The target was PhoP, a bacterial transcriptional regulator of alkaline phosphatase synthesis, from the Terrabacteria group; the sequence may represent just one domain.

Target sequence: MVIDEDRFAVYVDGEKQEFTPKEFELFRFLARHPGKVFSRDQLLEQVWGYDYPGDSRTVDVHIRHVRHKLEKIPKGEQVIETVRGVGYRFKEGWRC

The site combined a helical surface, including acidic Asp41 and Glu45, with nearby loops carrying Phe38 and the stretch from Tyr50 to Asp55. The binder was an antibody Fv.

Starting design: VH: EVQLLESGGDLIQPGGSLRLSCAASGVTVSSIRLSWVRQAPGKGLEWVSIILLLGQTNYADSVKGRFTISRDNSKNTLYLQMHSLRAEDTAVYYCARVKRRGPMDVWGKGTTVTVSS VL: DIVMTQSPSFLSASVGDRVTITCRASQGNSATLAWYQQKPGKAPKLLIQAATKLQSGVPSRFSGSGSGTEFTLTISSLQPEDFATYYCQQATETSITFGQGTKVEIK

Modelled complex:
């Protein structure tokens, strides 16, 4: 799996994945901080801005979409972990 | 109960420097958004600066380059470091907790800065 | 940045009057629009967020309305404790802006 920050793209086996800009930004942010847990409010602020009118469930929806798009990778849907009652994190030591 | 208490206001000469403190209780400063807001004598509220949940900062144009907002998690305290002070910086300075989308639901009592020769 | 203009700047009223304060913004965002009450020598108090959402403990005689670039704060029956200065506020991604204030005094 390759994250191309200049093109806002994720590649799996050389094939571009259909990430929306916000899905890409969310995934990239988590991937840059492996092992760190971020709350939904932190992720909403970081990716959408603190002035965004939507609610924190926007994060949950985007996480679900990202996980679905990573299903092509062996255990790829597990790369983003839910920390119950706290938030989400990129799995430490993940390699593809 | 979340409480905020400002301190460090003083009488200072133009060109001087001053650091304001805002001590928090009932909450960890790293878990909330915090802002400085000032009010010159007889005037309205003027936003000064904000520090966001992950430490990103923004400043009003009138103070950019002269003021720095920061926080110290070990002391549970927000700071405003002010440099190159001018007469127009004379105000009561409040710290406030900022909710998502900008409303400020907890305020301190304020601390007074007077810049006069 | 957003320019916020309140009207009137000053208002004289009697107990029991209906009071309306208007806040006009150069760009409107009701999701970030807030109203505050401030009494002399005191910190501001949040009354309303998101243009219409009353804060806990705020009397129901206060209400907010508006959309687009024009917003209003209404006090349906002015009480003695409501004589104060009122501010509107909006936020953007990078800044926060207050209106210049409306002072409500006893007639």
């Amino acid at each position: 799996m390759v994250i191309d920050e200049d093109r806002f793209a994720v590649y799996v086996d050389g094939e571009k994945q259909e990430f929306t800009p916000k899905e890409f930004e969310l995934f990239r942010f988590l991937a840059r901080h492996p092992g760190k847990v971020f709350s939904r409010d932190q992720l909403l602020e970081q990716v959408w801005g603190y002035d965004y009118p939507g609610d924190s469930r926007t994060v949950d929806v985007h996480i679900r979409h990202v996980r679905h798009k990573l299903e092509k990778i062996p255990k790829g849907e597990q790369v983003i972990e839910t920390v119950r009652g706290v938030g989400y994190r990129f799995k430490e030591g993940w390699r593809c | 109960e979340v409480q905020l208490l400002e301190s460090g206001g003083d009488l200072i000469q133009p060109g001087g420097s001053l650091r304001l403190s805002c001590a928090a209780s009932g909450v960890t400063v790293s878990s909330i958004r915090l802002s400085w807001v000032r009010q010159a004598p007889g005037k309205g509220l003027e936003w000064v600066s904000i520090i966001l949940l992950l430490g990103q900062t923004n400043y009003a144009d009138s103070v950019k380059g002269r003021f720095t907002i920061s926080r110290d998690n070990s002391k549970n305290t927000l700071y405003l470091q002010m440099h190159s002070l001018r007469a127009e910086d004379t105000a009561v300075y409040y710290c406030a907790r900022v909710k998502r989308r900008g409303p400020m639901d907890v305020w301190g009592k304020g601390t007074t800065v007077t810049v006069s020769s | 940045d957003i320019v916020m203009t309140q009207s009137p700047s000053f208002l004289s009223a009697s107990v029991g009057d209906r009071v309306t304060i208007t806040c006009r913004a150069s760009q409107g965002n009701s999701a970030t629009l807030a109203w505050y009450q401030q009494k002399p020598g005191k910190a501001p108090k949040l009354l309303i967020q998101a243009a219409t959402k009353l804060q806990s403990g705020v009397p129901s005689r206060f209400s907010g309305s508006g959309s687009g670039t024009e917003f209003t704060l209404t006090i349906s029956s002015l009480q003695p404790e409501d004589f104060a200065t009122y501010y509107c506020q909006q936020a953007t991604e990078t800044s926060i802006t207050f209106g210049q204030g409306t002072k409500v005094e006893i007639k």

H: and L: mark heavy- and light-chain residues, numbered sequentially along each chain; unprefixed residues belong to the target. Nothing was made or assayed, so all structures and outcomes are predictions. Each variant was built on and compared with the reference, meaning the best design so far.

## Variant 1

H:L54V with L:E93L was predicted to weaken binding. In CDR-H2, H:Leu54 had packed against Phe38, Gln42 and Gln46; the shorter valine kept only Gln42 and picked up Phe29. L:Leu93 preserved a backbone hydrogen bond to Asp51 and added contact with Gly49. Reduced reach at H:54 may have been the cost.

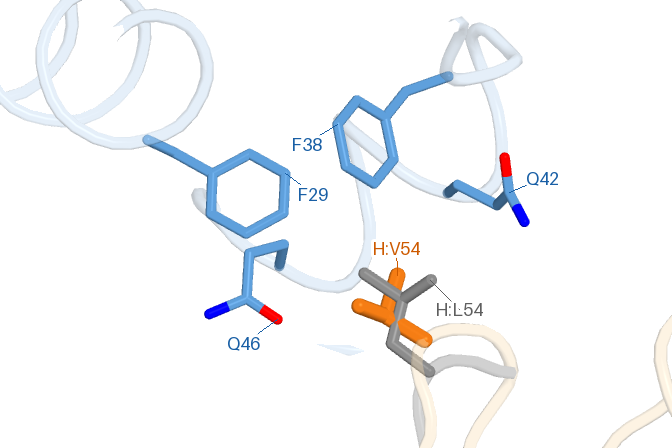
H:L54V beside Phe29, Phe38, Gln42 and Gln46, with the old side chain gray, the new one orange and target residues blue. Each close-up shows one of several predicted models, with close polar atoms joined by dashes; a bond that most other predictions lack is treated as absent in the text.

## Variant 2

H:R101G plus L:T92S outperformed the starting design in silico and became the reference. In CDR-H3, glycine gave up the arginine's packing on Pro53 and hydrogen bonds to the Tyr52–Gly54 backbone, but kept the backbone-to-backbone bond with Tyr50. L:Ser92 also retained its backbone bond to Tyr50. The contacts did not explain the gain, though smaller residues might fit this loop with less strain.

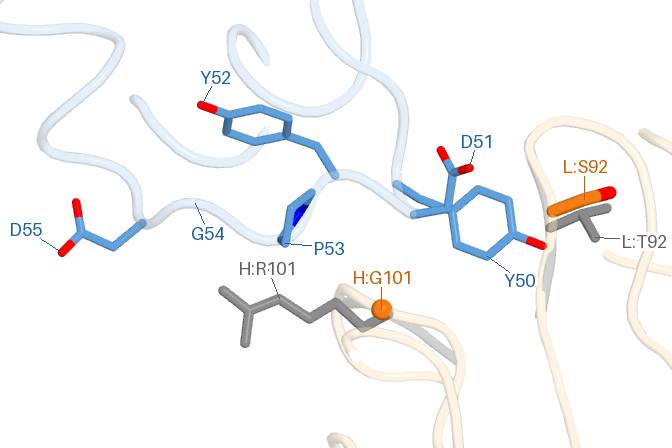
H:R101G and L:T92S around the loop from Tyr50 to Asp55.

## Variant 3

Combining H:L54D and L:I96L was predicted to be severely damaging. No reliable pose emerged. H:Leu54 had rested on Phe38 and Gln42, and L:Ile96 on Tyr50. Burying aspartate beside an aromatic ring, near acidic Glu45, was a plausible problem.

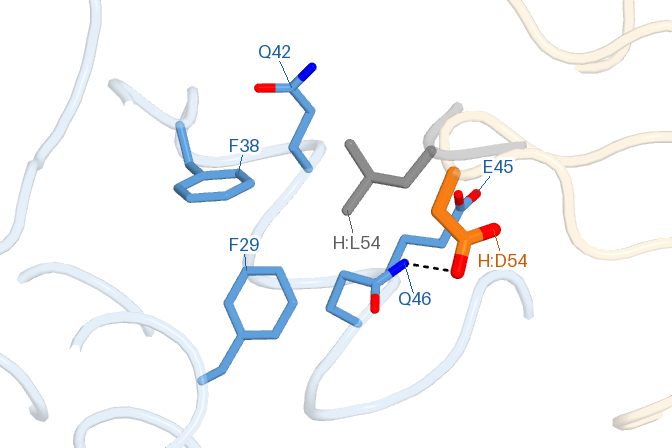
H:L54D with Phe29, Phe38, Gln42, Glu45 and Gln46.

## Variant 4

The pair H:L53V and L:S92R underperformed in silico. Valine held on to Gln42 and Glu45 but no longer reached Asp41. In CDR-L3, arginine lost the backbone bond to Tyr50 and only grazed Asp51. New hydrogen bonds from H:Leu54, H:Arg100 and L:Glu93 apparently did not compensate.

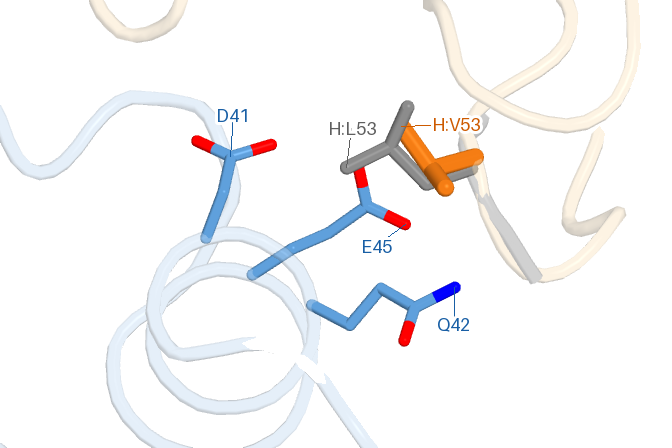
H:L53V against Asp41, Gln42 and Glu45.

## Variant 5

With L:A91Y and L:I96D, predicted binding weakened. Tyrosine packed on Tyr50 as alanine had, but aspartate abandoned the isoleucine's contact with that residue, and L:Ser95 lost its backbone bond to it. A charge probably made a poor substitute for a nonpolar neighbor of the ring.

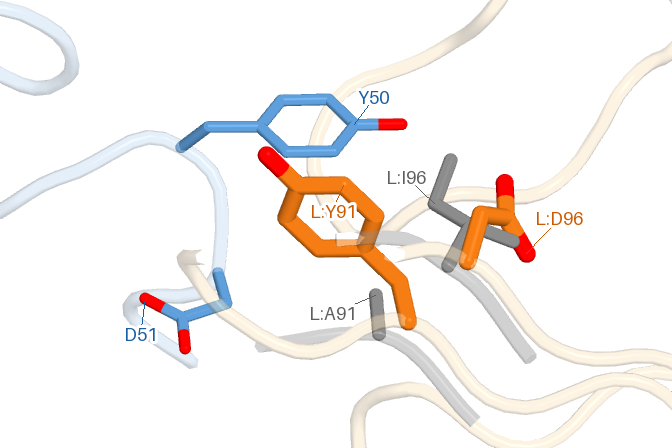
L:A91Y and L:I96D near Tyr50 and Asp51.

## Variant 6

H:I50Y together with H:N58D was predicted to be advantageous, and both were carried forward. H:Tyr50 replaced isoleucine against the target's Tyr50, perhaps offering a broader, aromatic surface. H:58 made no persistent target contact before or after, although an indirect contribution could not be excluded. The gain came despite L:Ser95 losing its bond to Tyr50.

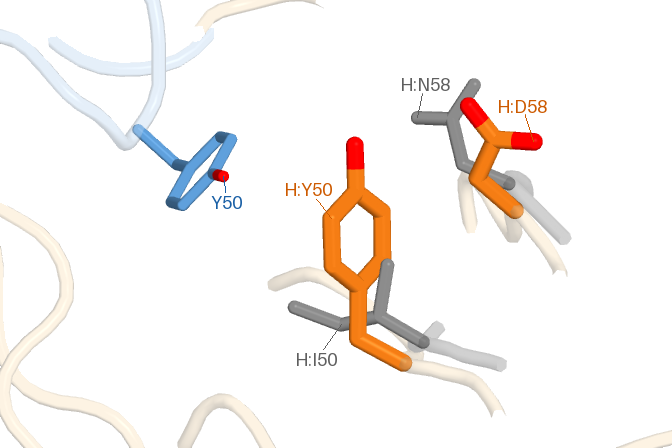
H:I50Y and H:N58D with the target's Tyr50.

## Variant 7

Introducing L:A31L and L:S95G was predicted to strengthen binding, giving a new reference. L:Ser95 had only brushed Tyr50, whereas glycine restored the backbone hydrogen bond, possibly through its greater conformational freedom. Meanwhile, leucine in CDR-L1 lost the alanine's contact with Pro53, and L:Glu93 lost its backbone bond to Asp51.

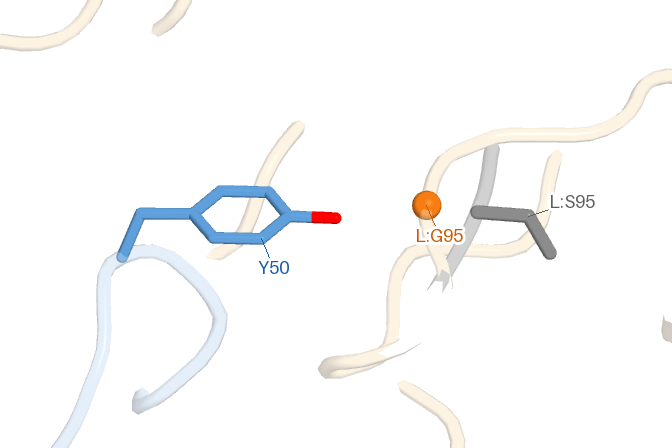
L:S95G next to Tyr50.

## Variant 8

H:R33Y with H:L54E underperformed badly in silico. The complex could not be modelled with confidence. In CDR-H1, H:Arg33 had formed salt bridges with Asp41 and Glu45, while H:Leu54 had packed on Phe29, Phe38 and Gln42. Removing a positive charge and adding a negative one likely both clashed with the needs of this acidic, partly aromatic surface.

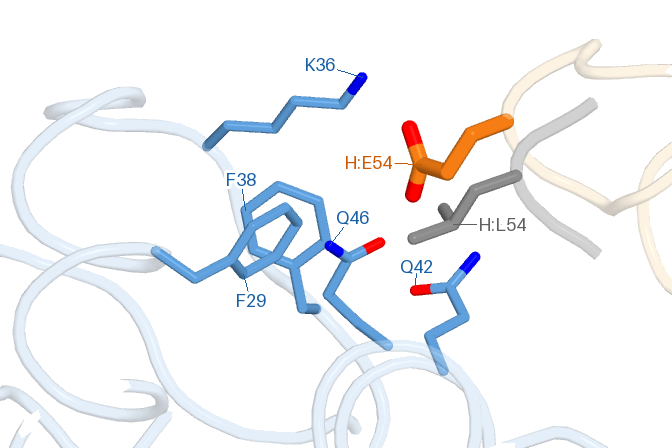
H:L54E laid onto the reference pose, with Phe29, Lys36, Phe38, Gln42 and Gln46.

## Variant 9

For H:L52I plus H:L53F, the prediction was much weaker binding. H:Leu52 had bridged Glu45 and Tyr50, but isoleucine contacted only Glu45. Phenylalanine kept the contacts of H:Leu53, yet neighboring H:Leu54 came away from Gln42. Despite new hydrogen bonds to Gln46 and Tyr52, the altered shapes seemed to fit the helix less well.

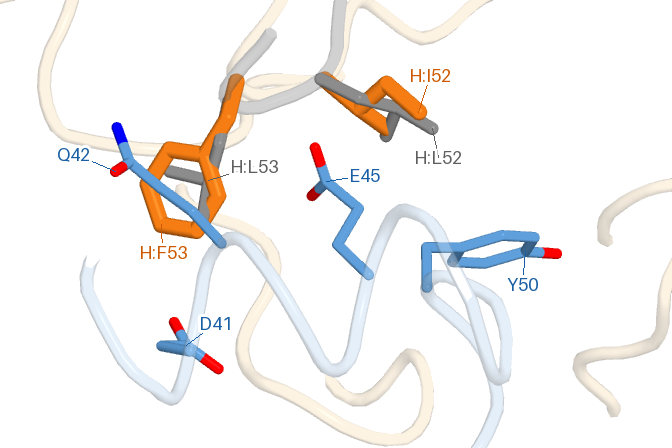
H:L53F and H:L52I with Asp41, Gln42, Glu45 and Tyr50.

## Variant 10

H:G101D and L:G95V were jointly predicted to be highly damaging. Aspartate kept the backbone bond with Tyr50, but adjacent H:Arg100 lost its salt bridge to Asp41, perhaps disturbed by the new charge. Valine forfeited the glycine's bond to Tyr50, suggesting little room for a side chain there.

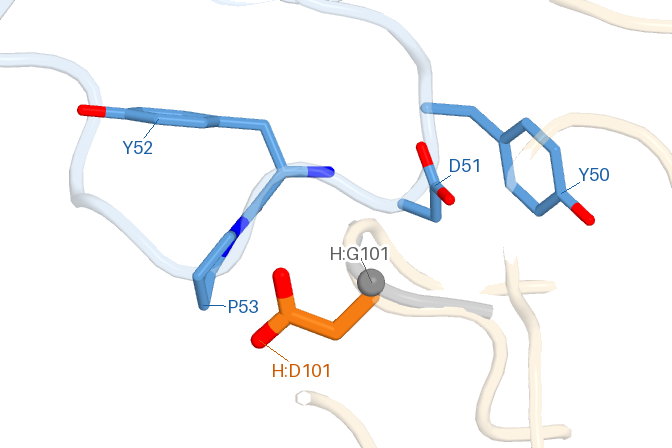
H:G101D beside Tyr50, Asp51, Tyr52 and Pro53.

## Variant 11

L:A91S with L:G95A fell short of the reference in silico. Serine still packed on Tyr50, but even alanine at L:95 lost the backbone bond to it, consistent with a preference for glycine. L:Glu93 regained its bond to Asp51, as in the previous variant, without rescuing the design.

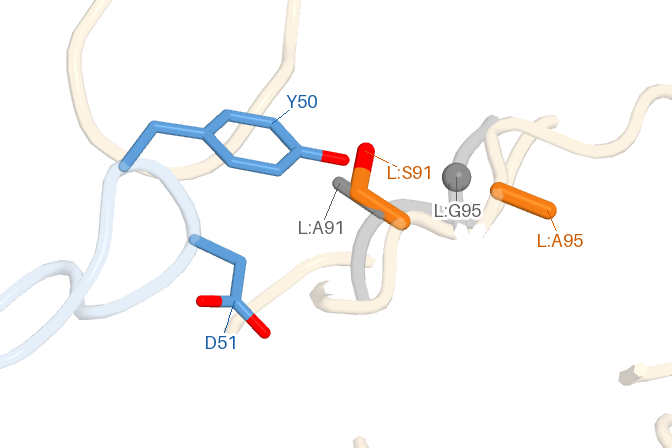
L:A91S and L:G95A near Tyr50 and Asp51.

## Variant 12

Pairing H:L52V with L:S92E was predicted to weaken binding. Valine still packed on Glu45 and Tyr50, and glutamate kept the backbone bond to Tyr50, so the contacts offered no clear explanation. Looser packing or repulsion from nearby Asp51 were possibilities.

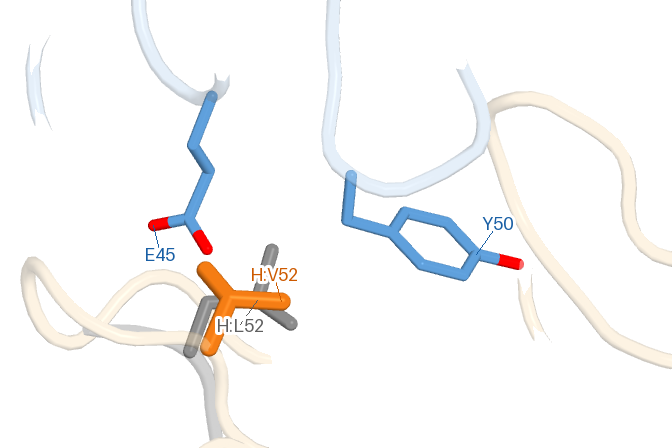
H:L52V with Glu45 and Tyr50.

## Variant 13

H:R33K plus H:R100I underperformed by a wide margin in silico. Lysine, although positive, formed neither of the salt bridges of H:Arg33 and merely skimmed Glu45 and Tyr50. Isoleucine packed on Pro53, replacing the salt bridge to Asp41, packing on Leu44 and hydrogen bond to the Gly54 backbone made by H:Arg100. Arginine's reach and multiple hydrogen-bond donors probably mattered beyond charge alone.

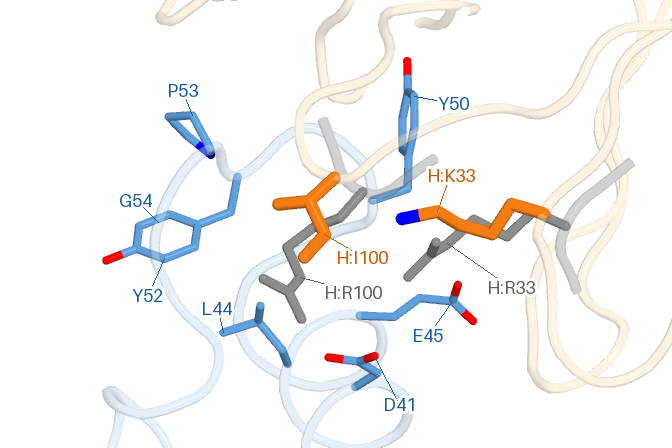
H:R100I and H:R33K with Asp41, Leu44, Glu45, Tyr50 and Tyr52 to Gly54.

## Variant 14

The combination of H:L53F and H:R100G was predicted to be damaging. Phenylalanine again preserved the leucine's contacts. Glycine lost the arginine's interactions, making only faint contact with Tyr50, Tyr52 and Pro53, and H:Arg33 also lost its salt bridge to Asp41. Leaving that carboxylate without either partner was a likely cost.

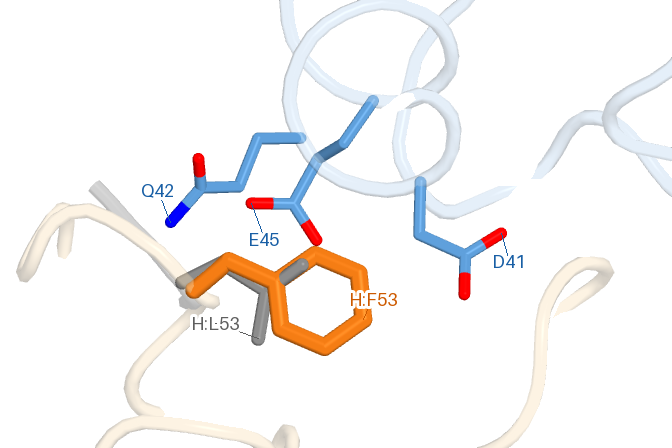
H:L53F against Asp41, Gln42 and Glu45.

## Variant 15

Predicted binding dropped sharply with L:T32I and L:S92I. L:Thr32 had lightly touched Asp51 and Pro53; isoleucine packed on Pro53 alone. L:Ile92 kept the backbone bond to Tyr50. These contacts did not account for the drop, though two branched nonpolar side chains may have suited this polar loop poorly.

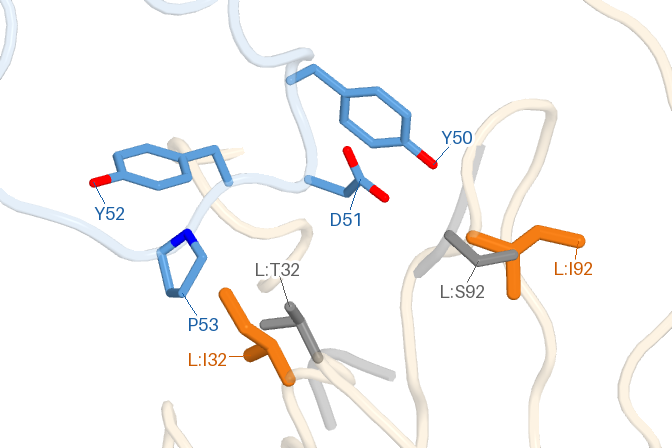
L:T32I and L:S92I along Tyr50, Asp51, Tyr52 and Pro53.

## Variant 16

L:T32I with L:I96V also underperformed in silico. L:Ile32 again packed on Pro53, while the shorter valine nearly lost contact with Tyr50. The decline was smaller than in variant 15, suggesting that L:S92I cost more than L:I96V alongside L:T32I.

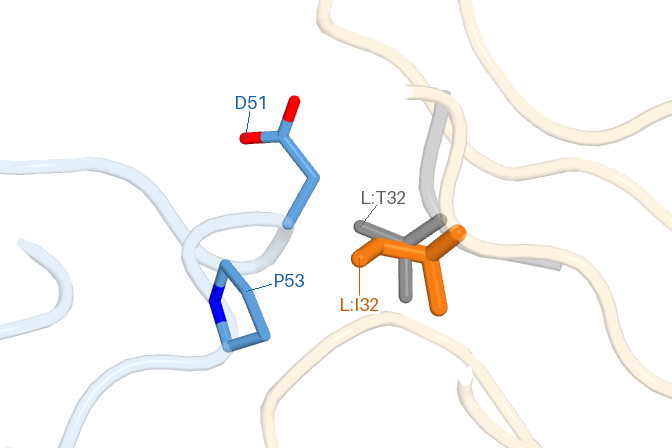
L:T32I with Asp51 and Pro53.

## The resulting design

Variant 7 was the overall best, carrying H:I50Y, H:N58D, H:R101G, L:A31L, L:T92S and L:S95G. It far outperformed the starting design in silico, with moderate confidence in its predicted interface.

Final design: VH: EVQLLESGGDLIQPGGSLRLSCAASGVTVSSIRLSWVRQAPGKGLEWVSYILLLGQTDYADSVKGRFTISRDNSKNTLYLQMHSLRAEDTAVYYCARVKRGGPMDVWGKGTTVTVSS VL: DIVMTQSPSFLSASVGDRVTITCRASQGNSLTLAWYQQKPGKAPKLLIQAATKLQSGVPSRFSGSGSGTEFTLTISSLQPEDFATYYCQQASETGITFGQGTKVEIK

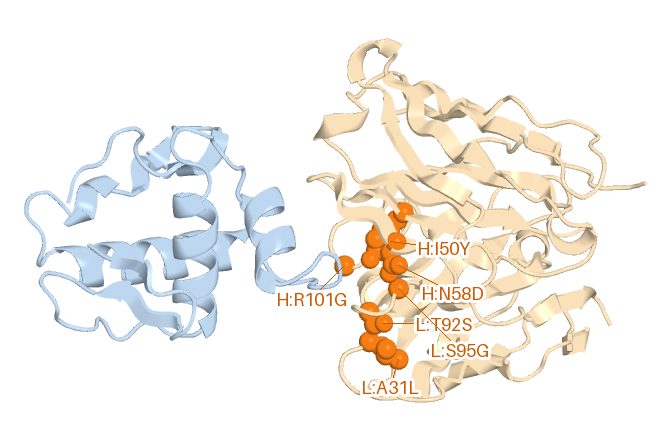
The whole final complex, with the target pale blue, the binder pale orange and side chains that differ from the start as orange spheres.

Because mutations came in pairs, preferences at single positions remained inferences. On the helical surface, the predictions favored arginines at H:33 and H:100 to pair with Asp41 and Glu45, and leucines at H:52, H:53 and H:54 to cover the helix and reach Phe29 and Phe38.

In the loop, Tyr50 was the focus. The favored arrangement packed H:Tyr50, H:Leu52, L:Ala91 and L:Ile96 against it, while small residues at H:101 (glycine), L:92 (serine) and L:95 (glycine) hydrogen-bonded to it through their backbones.

The predictions argued against replacing either arginine, shortening or reshaping the three leucines, putting acids at H:54 or L:96, and enlarging those small residues. Extra contact with Asp51 or Pro53 brought no evident benefit.